Substitutions in a minibinder against DNA polymerase III subunit chi

The binder covers a surface of DNA polymerase III subunit chi, from a Pseudomonadota bacterium, formed by two helices and neighboring loops, where exposed aromatic side chains lie among charged ones. All structures and binding outcomes described here come from computational prediction, not measurement.

Target sequence: MAQVRFFILKATGGMARLRQACALTEEAYLAGGRVLVWLDDAHQLEVFDQLLWTFSDRAFVPHERLAADPAGAEAPVQLHDGAALDARILDAGFDTLVNLHTAPAAEALRFGKVIEVIDGDPAVREAGRTRFRFYREAGASPEHIEVTADG

Starting binder sequence: LKKMSEKEIDAEKAKVQEAIDAIQKPVAAAILKEAGGDYKLLKKLGFAAWKVFDPIHKAVNEYFDKKYELARQ

Predicted starting complex, target first:
Amino acid sequence: MAQVRFFILKATGGMARLRQACALTEEAYLAGGRVLVWLDDAHQLEVFDQLLWTFSDRAFVPHERLAADPAGAEAPVQLHDGAALDARILDAGFDTLVNLHTAPAAEALRFGKVIEVIDGDPAVREAGRTRFRFYREAGASPEHIEVTADG
Amino acid sequence: LKKMSEKEIDAEKAKVQEAIDAIQKPVAAAILKEAGGDYKLLKKLGFAAWKVFDPIHKAVNEYFDKKYELARQ
Repeated sequence: MAQVRFFILKATGGMARLRQACALTEEAYLAGGRVLVWLDDAHQLEVFDQLLWTFSDRAFVPHERLAADPAGAEAPVQLHDGAALDARILDAGFDTLVNLHTAPAAEALRFGKVIEVIDGDPAVREAGRTRFRFYREAGASPEHIEVTADG
Repeated sequence: LKKMSEKEIDAEKAKVQEAIDAIQKPVAAAILKEAGGDYKLLKKLGFAAWKVFDPIHKAVNEYFDKKYELARQ
């Protein structure tokens, strides 16, 4: 069963959430993972793409926008803004999903690791509770990890 | 001959990663400076740098994956 972790932040406004997602994406990449980052739309993808190049002093979380044929993807981090995780994506060899997509999807549990990042924004928290219940009802045992402001 | 514990392997891997970081960080700083806020240039230079560093990370991970495999026997 997929390892599902919810990283919970108090901050609002969205940027701290994206920075945390970048840090977790970097950690997964450095550990040898192949990471799919799933976003709601092209705007959020563009913001995340730019932030991922600049958020750390390494500037080397190699990533690209997921092409129509995911089997050709070379970078170990791929950014996806589509409405679904289709069969070609699920068969492309990603082991980690960094999920910033609002709507729940059963396909998320096809990844070995699912990383969720939730902040203090009420809409984000409500959508996160929906995904948490969805994962638990599907038989996963999601963890909560509180991210401290100092930490 | 001596079998390393997972904690000892963790420590060795961290030292190797620190050495890689010492090379990558100055390159990242140079790329950020050269791009000067031009996102398209930043992406192009970053992708070029990745082609140099990614094989190094893969080789390091592959090496240590074998050590972890042996430690777990």

The 73-residue binder meets this surface with two helices. Substitutions are always in the binder, and each mutant is made from and compared with the incumbent, the best design so far.

Mutant 1 combines L32P in helix 1 with Y39Q in helix 2. L32 grazes target W53 and T54, while Y39 hydrogen-bonds to target D49 and lies against Q50 and W53. In terms of predicted binding, the pair makes the binder inferior to the incumbent. No reliable placement emerges. Proline may disrupt the helix, and glutamine removes an aromatic surface, but their effects cannot be separated.

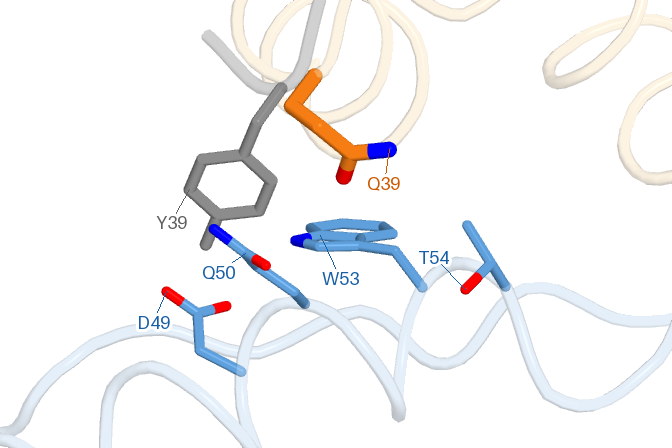
Y39Q beside target D49, Q50, W53 and T54, with the old side chain gray, the new one orange and target residues blue. Each close-up shows one of several predicted models, with close polar atoms joined by dashes; the description keeps to bonds found in a majority of the models.

Mutant 2 carries N61Y in helix 2, where asparagine hydrogen-bonds to the backbone of target L30. The binder is predicted to bind about as well as before, and the incumbent stays. Tyrosine bonds instead to the backbone of target A31 and rests against A31 and G32, apparently an even trade.

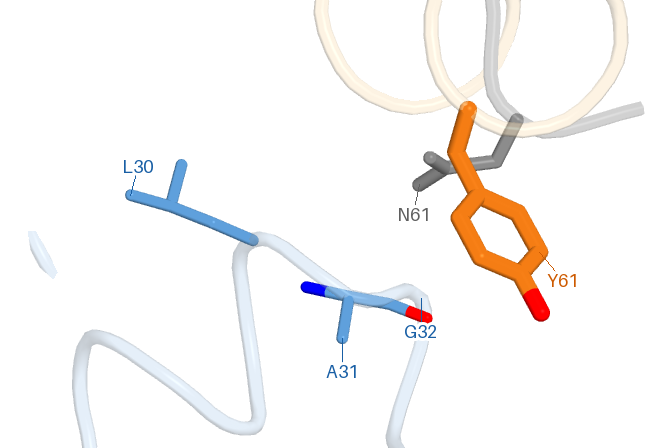
N61Y with target L30, A31 and G32.

Mutant 3 pairs K25G with D54F. K25, in helix 1, lies against the like-charged target R58, and D54, in helix 2, hydrogen-bonds to target Y29. According to the prediction, the pair makes the binder worse at holding the target. Its position becomes uncertain. Glycine may loosen the helix, and phenylalanine cannot supply the hydrogen bond.

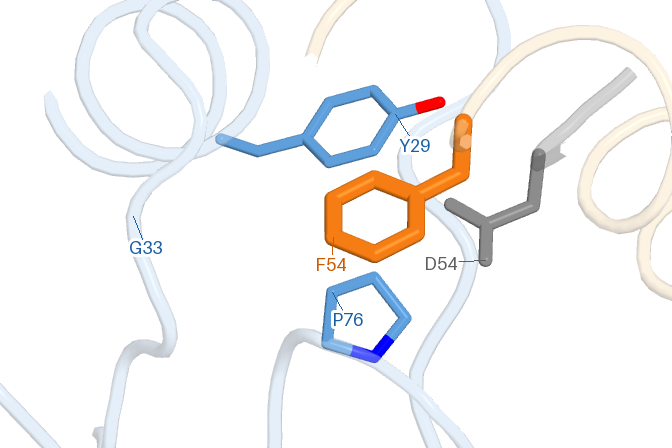
D54F with target Y29, G33 and P76.

Mutant 4 introduces V27A, A28L and L42A. In helix 1, V27 brushes target F60 and A28 sits against target R58, A59 and F60; in helix 2, L42 contacts target W53. Together these tend to worsen modelled binding. The complex is too uncertain to assign contacts, though trimming two hydrophobic side chains while enlarging another could spoil the fit.

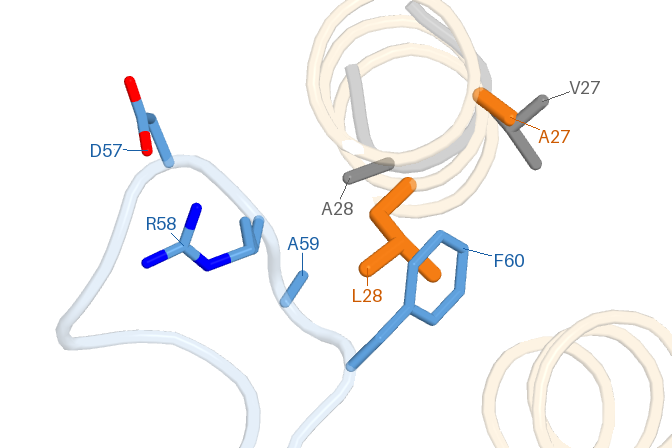
A28L and V27A, laid onto the earlier design's pose, with target D57, R58, A59 and F60.

Mutant 5 carries D21E in helix 1 and G46N and A49G in helix 2. D21 forms a salt bridge with target R58, G46 skims target W53 and F60, and A49 contacts F60. The variant shows better predicted binding and becomes the incumbent. E21 keeps the bridge, though near the like-charged target E26, N46 rests on W53, and G49 largely withdraws from F60. Binder Q24 gains a hydrogen bond to the R58 backbone, while binder L42 leaves W53. The helices may settle more favorably, but no single substitution can be credited.

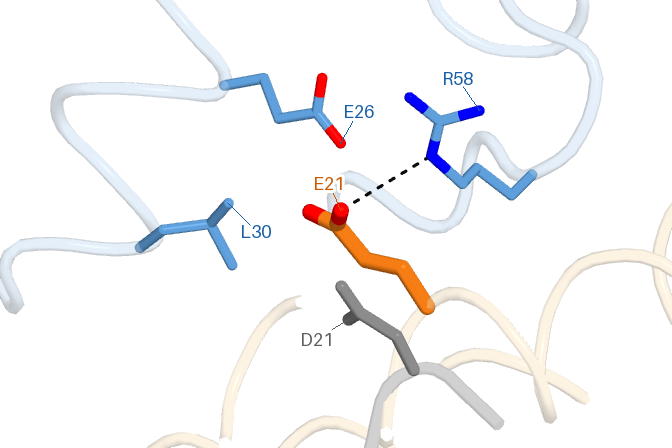
D21E with target E26, L30 and R58.

Mutant 6 combines E21I, N46R and W50F. E21 bridges to target R58, N46 contacts target W53, and W50, in helix 2, covers target P62 and A75. For binding, this set is expected to be inferior to the incumbent. I21 touches R58 without a salt bridge, R46 stays on W53, and F50 meets target P62 and P76. The lost charge pair and the smaller ring are both plausible costs.

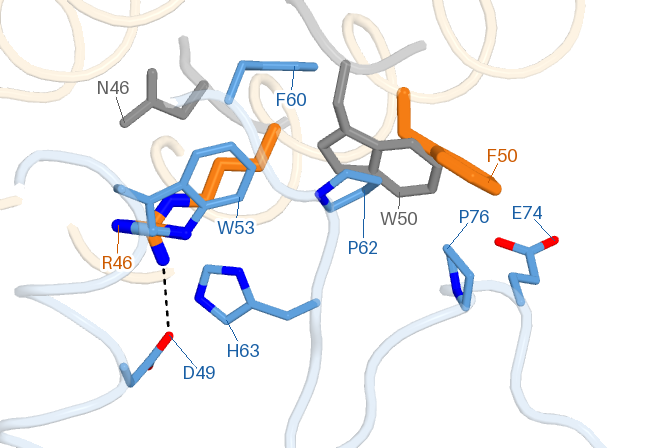
W50F and N46R with target D49, W53, F60, P62, E74 and P76.

Mutant 7 pairs A22E with Y39F. A22, in helix 1, has no lasting target contact, while Y39 hydrogen-bonds to target D49 and touches Q50 and W53. The binder is predicted to bind better, and both substitutions are carried forward. E22 forms a salt bridge with target R58, and F39 retains only the Q50 contact. The new charge pair probably outweighs the lost hydrogen bond.

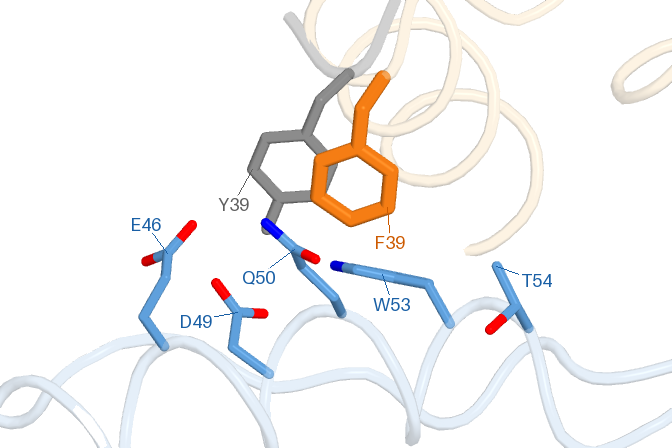
Y39F with target E46, D49, Q50, W53 and T54.

Mutant 8 carries E22F, replacing the glutamate paired with target R58. According to the prediction, the binder becomes far worse at holding the target. F22 finds no stable partner. Binder F39 and N46 gain contacts with target W53 and F60, respectively, while binder W50 loses target A75. This single substitution suggests that position 22 contributes through charge, which hydrophobic bulk cannot replace.

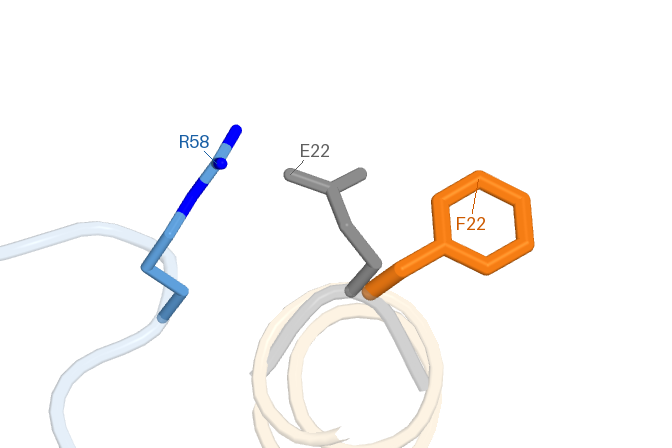
E22F with target R58.

Mutant 9 introduces A28K, where the incumbent's alanine touches target F60. This substitution greatly improves modelled binding and is retained. K28 lies along target D57, R58 and F60 and hydrogen-bonds to the backbones of target W53 and A59, while binder Q24 gains contact with R58. Lysine seems suited to this loop because its flexible hydrocarbon chain can line the surface while its amino group reaches backbone carbonyls.

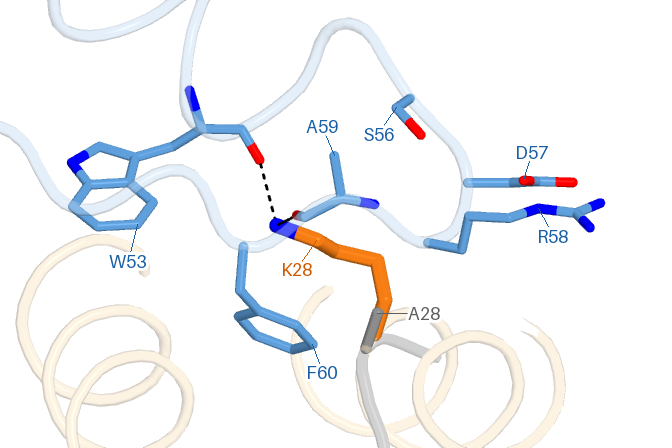
A28K with target W53, S56, D57, R58, A59 and F60.

Mutant 10 combines E22D, F39D and N61D. E22 pairs with target R58, F39 rests against target Q50, and N61 hydrogen-bonds to the target L30 backbone. The variant shows far poorer predicted binding. D22 preserves the salt bridge, but D39 only grazes Q50, and D61 only grazes target L30 and G32. The latter two are likelier causes, since aspartate offers little hydrophobic surface and cannot donate a hydrogen bond to a carbonyl.

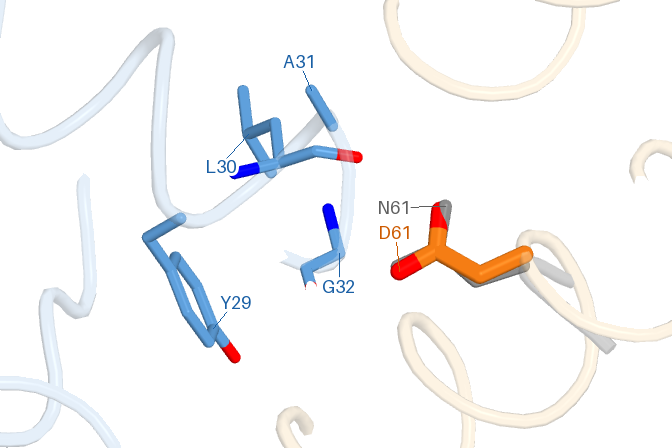
N61D with target Y29, L30, A31 and G32.

Mutant 11 carries L42Q, K43L and D54Y, all in helix 2. L42 now contacts target T54, K43 bridges to target D49, and D54 hydrogen-bonds to target Y29 and touches P62. In predicted binding, the result is inferior to the incumbent. Q42 scarcely reaches T54, L43 rests on target W53, and Y54 lies against target Y29, P62 and P76. The added nonpolar contact apparently fails to repay the lost interactions.

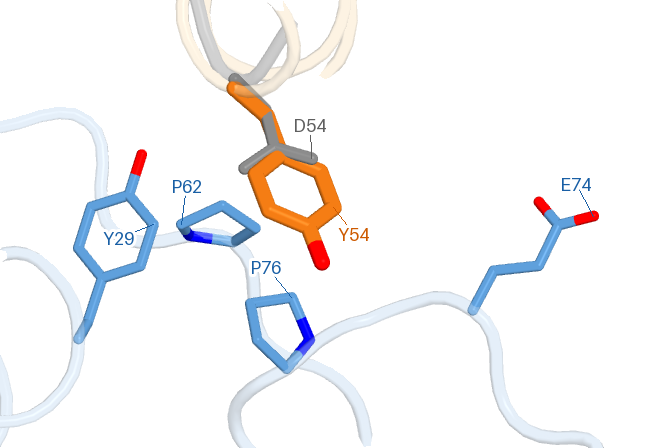
D54Y with target Y29, P62, E74 and P76.

Mutant 12 carries N46Y, at the asparagine resting on target W53. The binder is predicted to bind far worse. Y46 touches both W53 and target F60, and binder K28 gains a hydrogen bond to the target S56 backbone, while binder Q24 loses its packing against target R58. These contacts do not explain so large a decline, although the ring may crowd the interface.

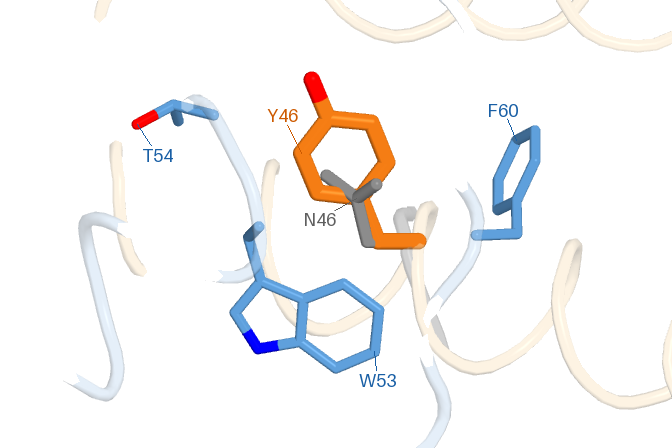
N46Y with target W53, T54 and F60.

Mutant 13 introduces F39I, where phenylalanine lies against target Q50. According to the prediction, the binder is about equally good at holding the target, so F39 stays. Isoleucine makes the same contact, suggesting that hydrophobic surface suffices here without an aromatic ring.

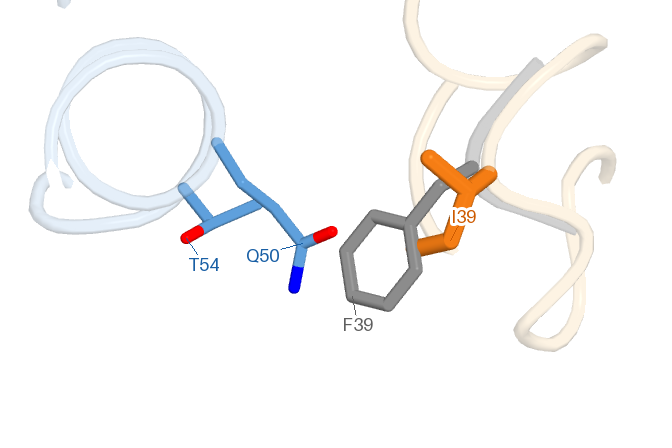
F39I with target Q50 and T54.

Mutant 14 pairs N46E with D54R. N46 contacts target W53, while D54 touches target P62 and hydrogen-bonds to Y29. Together these greatly worsen modelled binding. The binder shifts on the target, leaving E46 in faint contact with target F60 and R54 without a steady partner. Either the new charge beside the aromatic residues or the charge reversal at position 54 could be responsible.

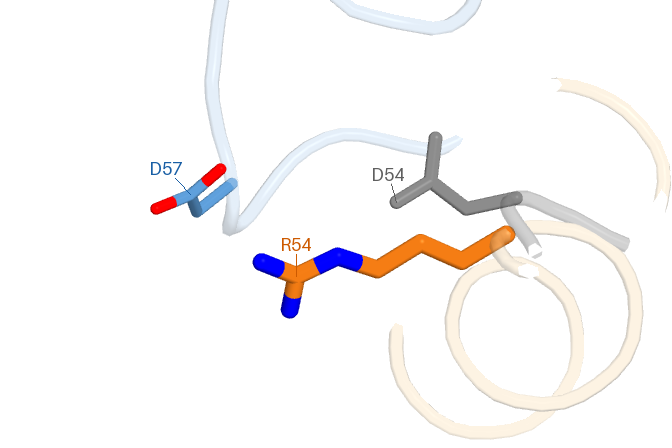
D54R with target D57, the old binder laid onto the new pose.

Mutant 15 combines K28P, L42I and K43R. K28 hydrogen-bonds to the target W53 and A59 backbones, L42 contacts target T54, and K43 pairs with target D49. The variant shows far poorer predicted binding. No dependable arrangement of the complex is found. Proline is the likeliest cause, since it removes the lysine's bonds and interrupts helix 1, but it is not tested alone.

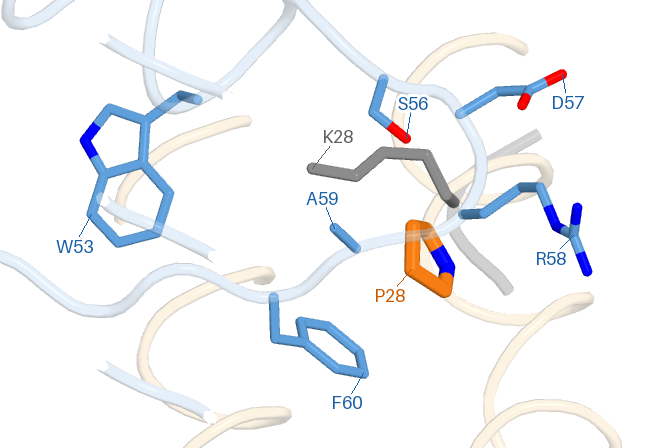
K28P with target W53, S56, D57, R58, A59 and F60.

Mutant 16 carries E21Y. In the incumbent, E21 lies against target R58 and near the like-charged E26. In terms of predicted binding, the substitution leaves the binder inferior to the incumbent. Y21 touches both residues and hydrogen-bonds to E26, and binder E18 gains a salt bridge with R58. However, binder E22 loses its bridge, binder Q24 its packing against R58, and binder Q17 its hydrogen bond to the target L30 backbone. The local gain seems to come at its neighbors' expense.

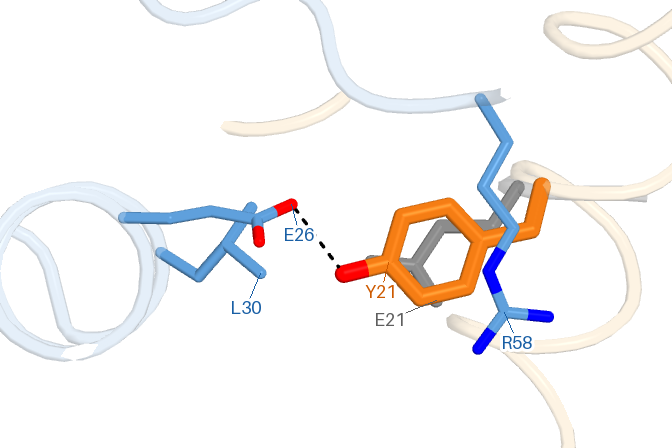
E21Y with target E26, L30 and R58.

The best design overall is mutant 9, which carries D21E, A22E, A28K, Y39F, G46N and A49G. It is predicted to bind far better than the starting design, with a confidently modelled interface.

Final binder sequence: LKKMSEKEIDAEKAKVQEAIEEIQKPVKAAILKEAGGDFKLLKKLNFAGWKVFDPIHKAVNEYFDKKYELARQ

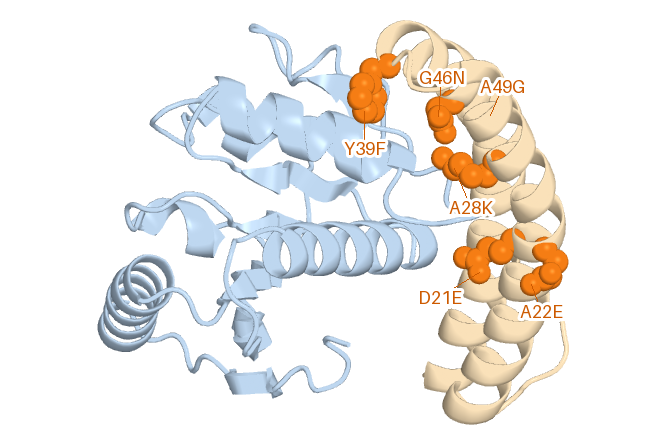
The final complex, with the target pale blue, the binder pale orange and side chains that differ from the start as orange spheres.

The predictions favor a binder that grips the target loop from D57 to F60. The clearest support is for lysine at binder position 28, reaching the target backbone, and an acidic residue at 22, paired with target R58. They also favor glutamate over tyrosine at 21 and asparagine over tyrosine at 46, beside target W53. Position 39 accepts phenylalanine or isoleucine against target Q50, and position 61 accepts asparagine or tyrosine, both able to donate a hydrogen bond to the target backbone.

With less certainty, because they change only in combination, the predictions favor keeping binder K43 against target D49, W50 over target P62, and D54 bonded to target Y29. Binder V27, I31 and F53 supply hydrophobic cover for target F60 in the final model. The changes to avoid appear to be proline within helix 1, loss of the acid at 22, and aromatic bulk at 21 or 46, even where it adds contacts.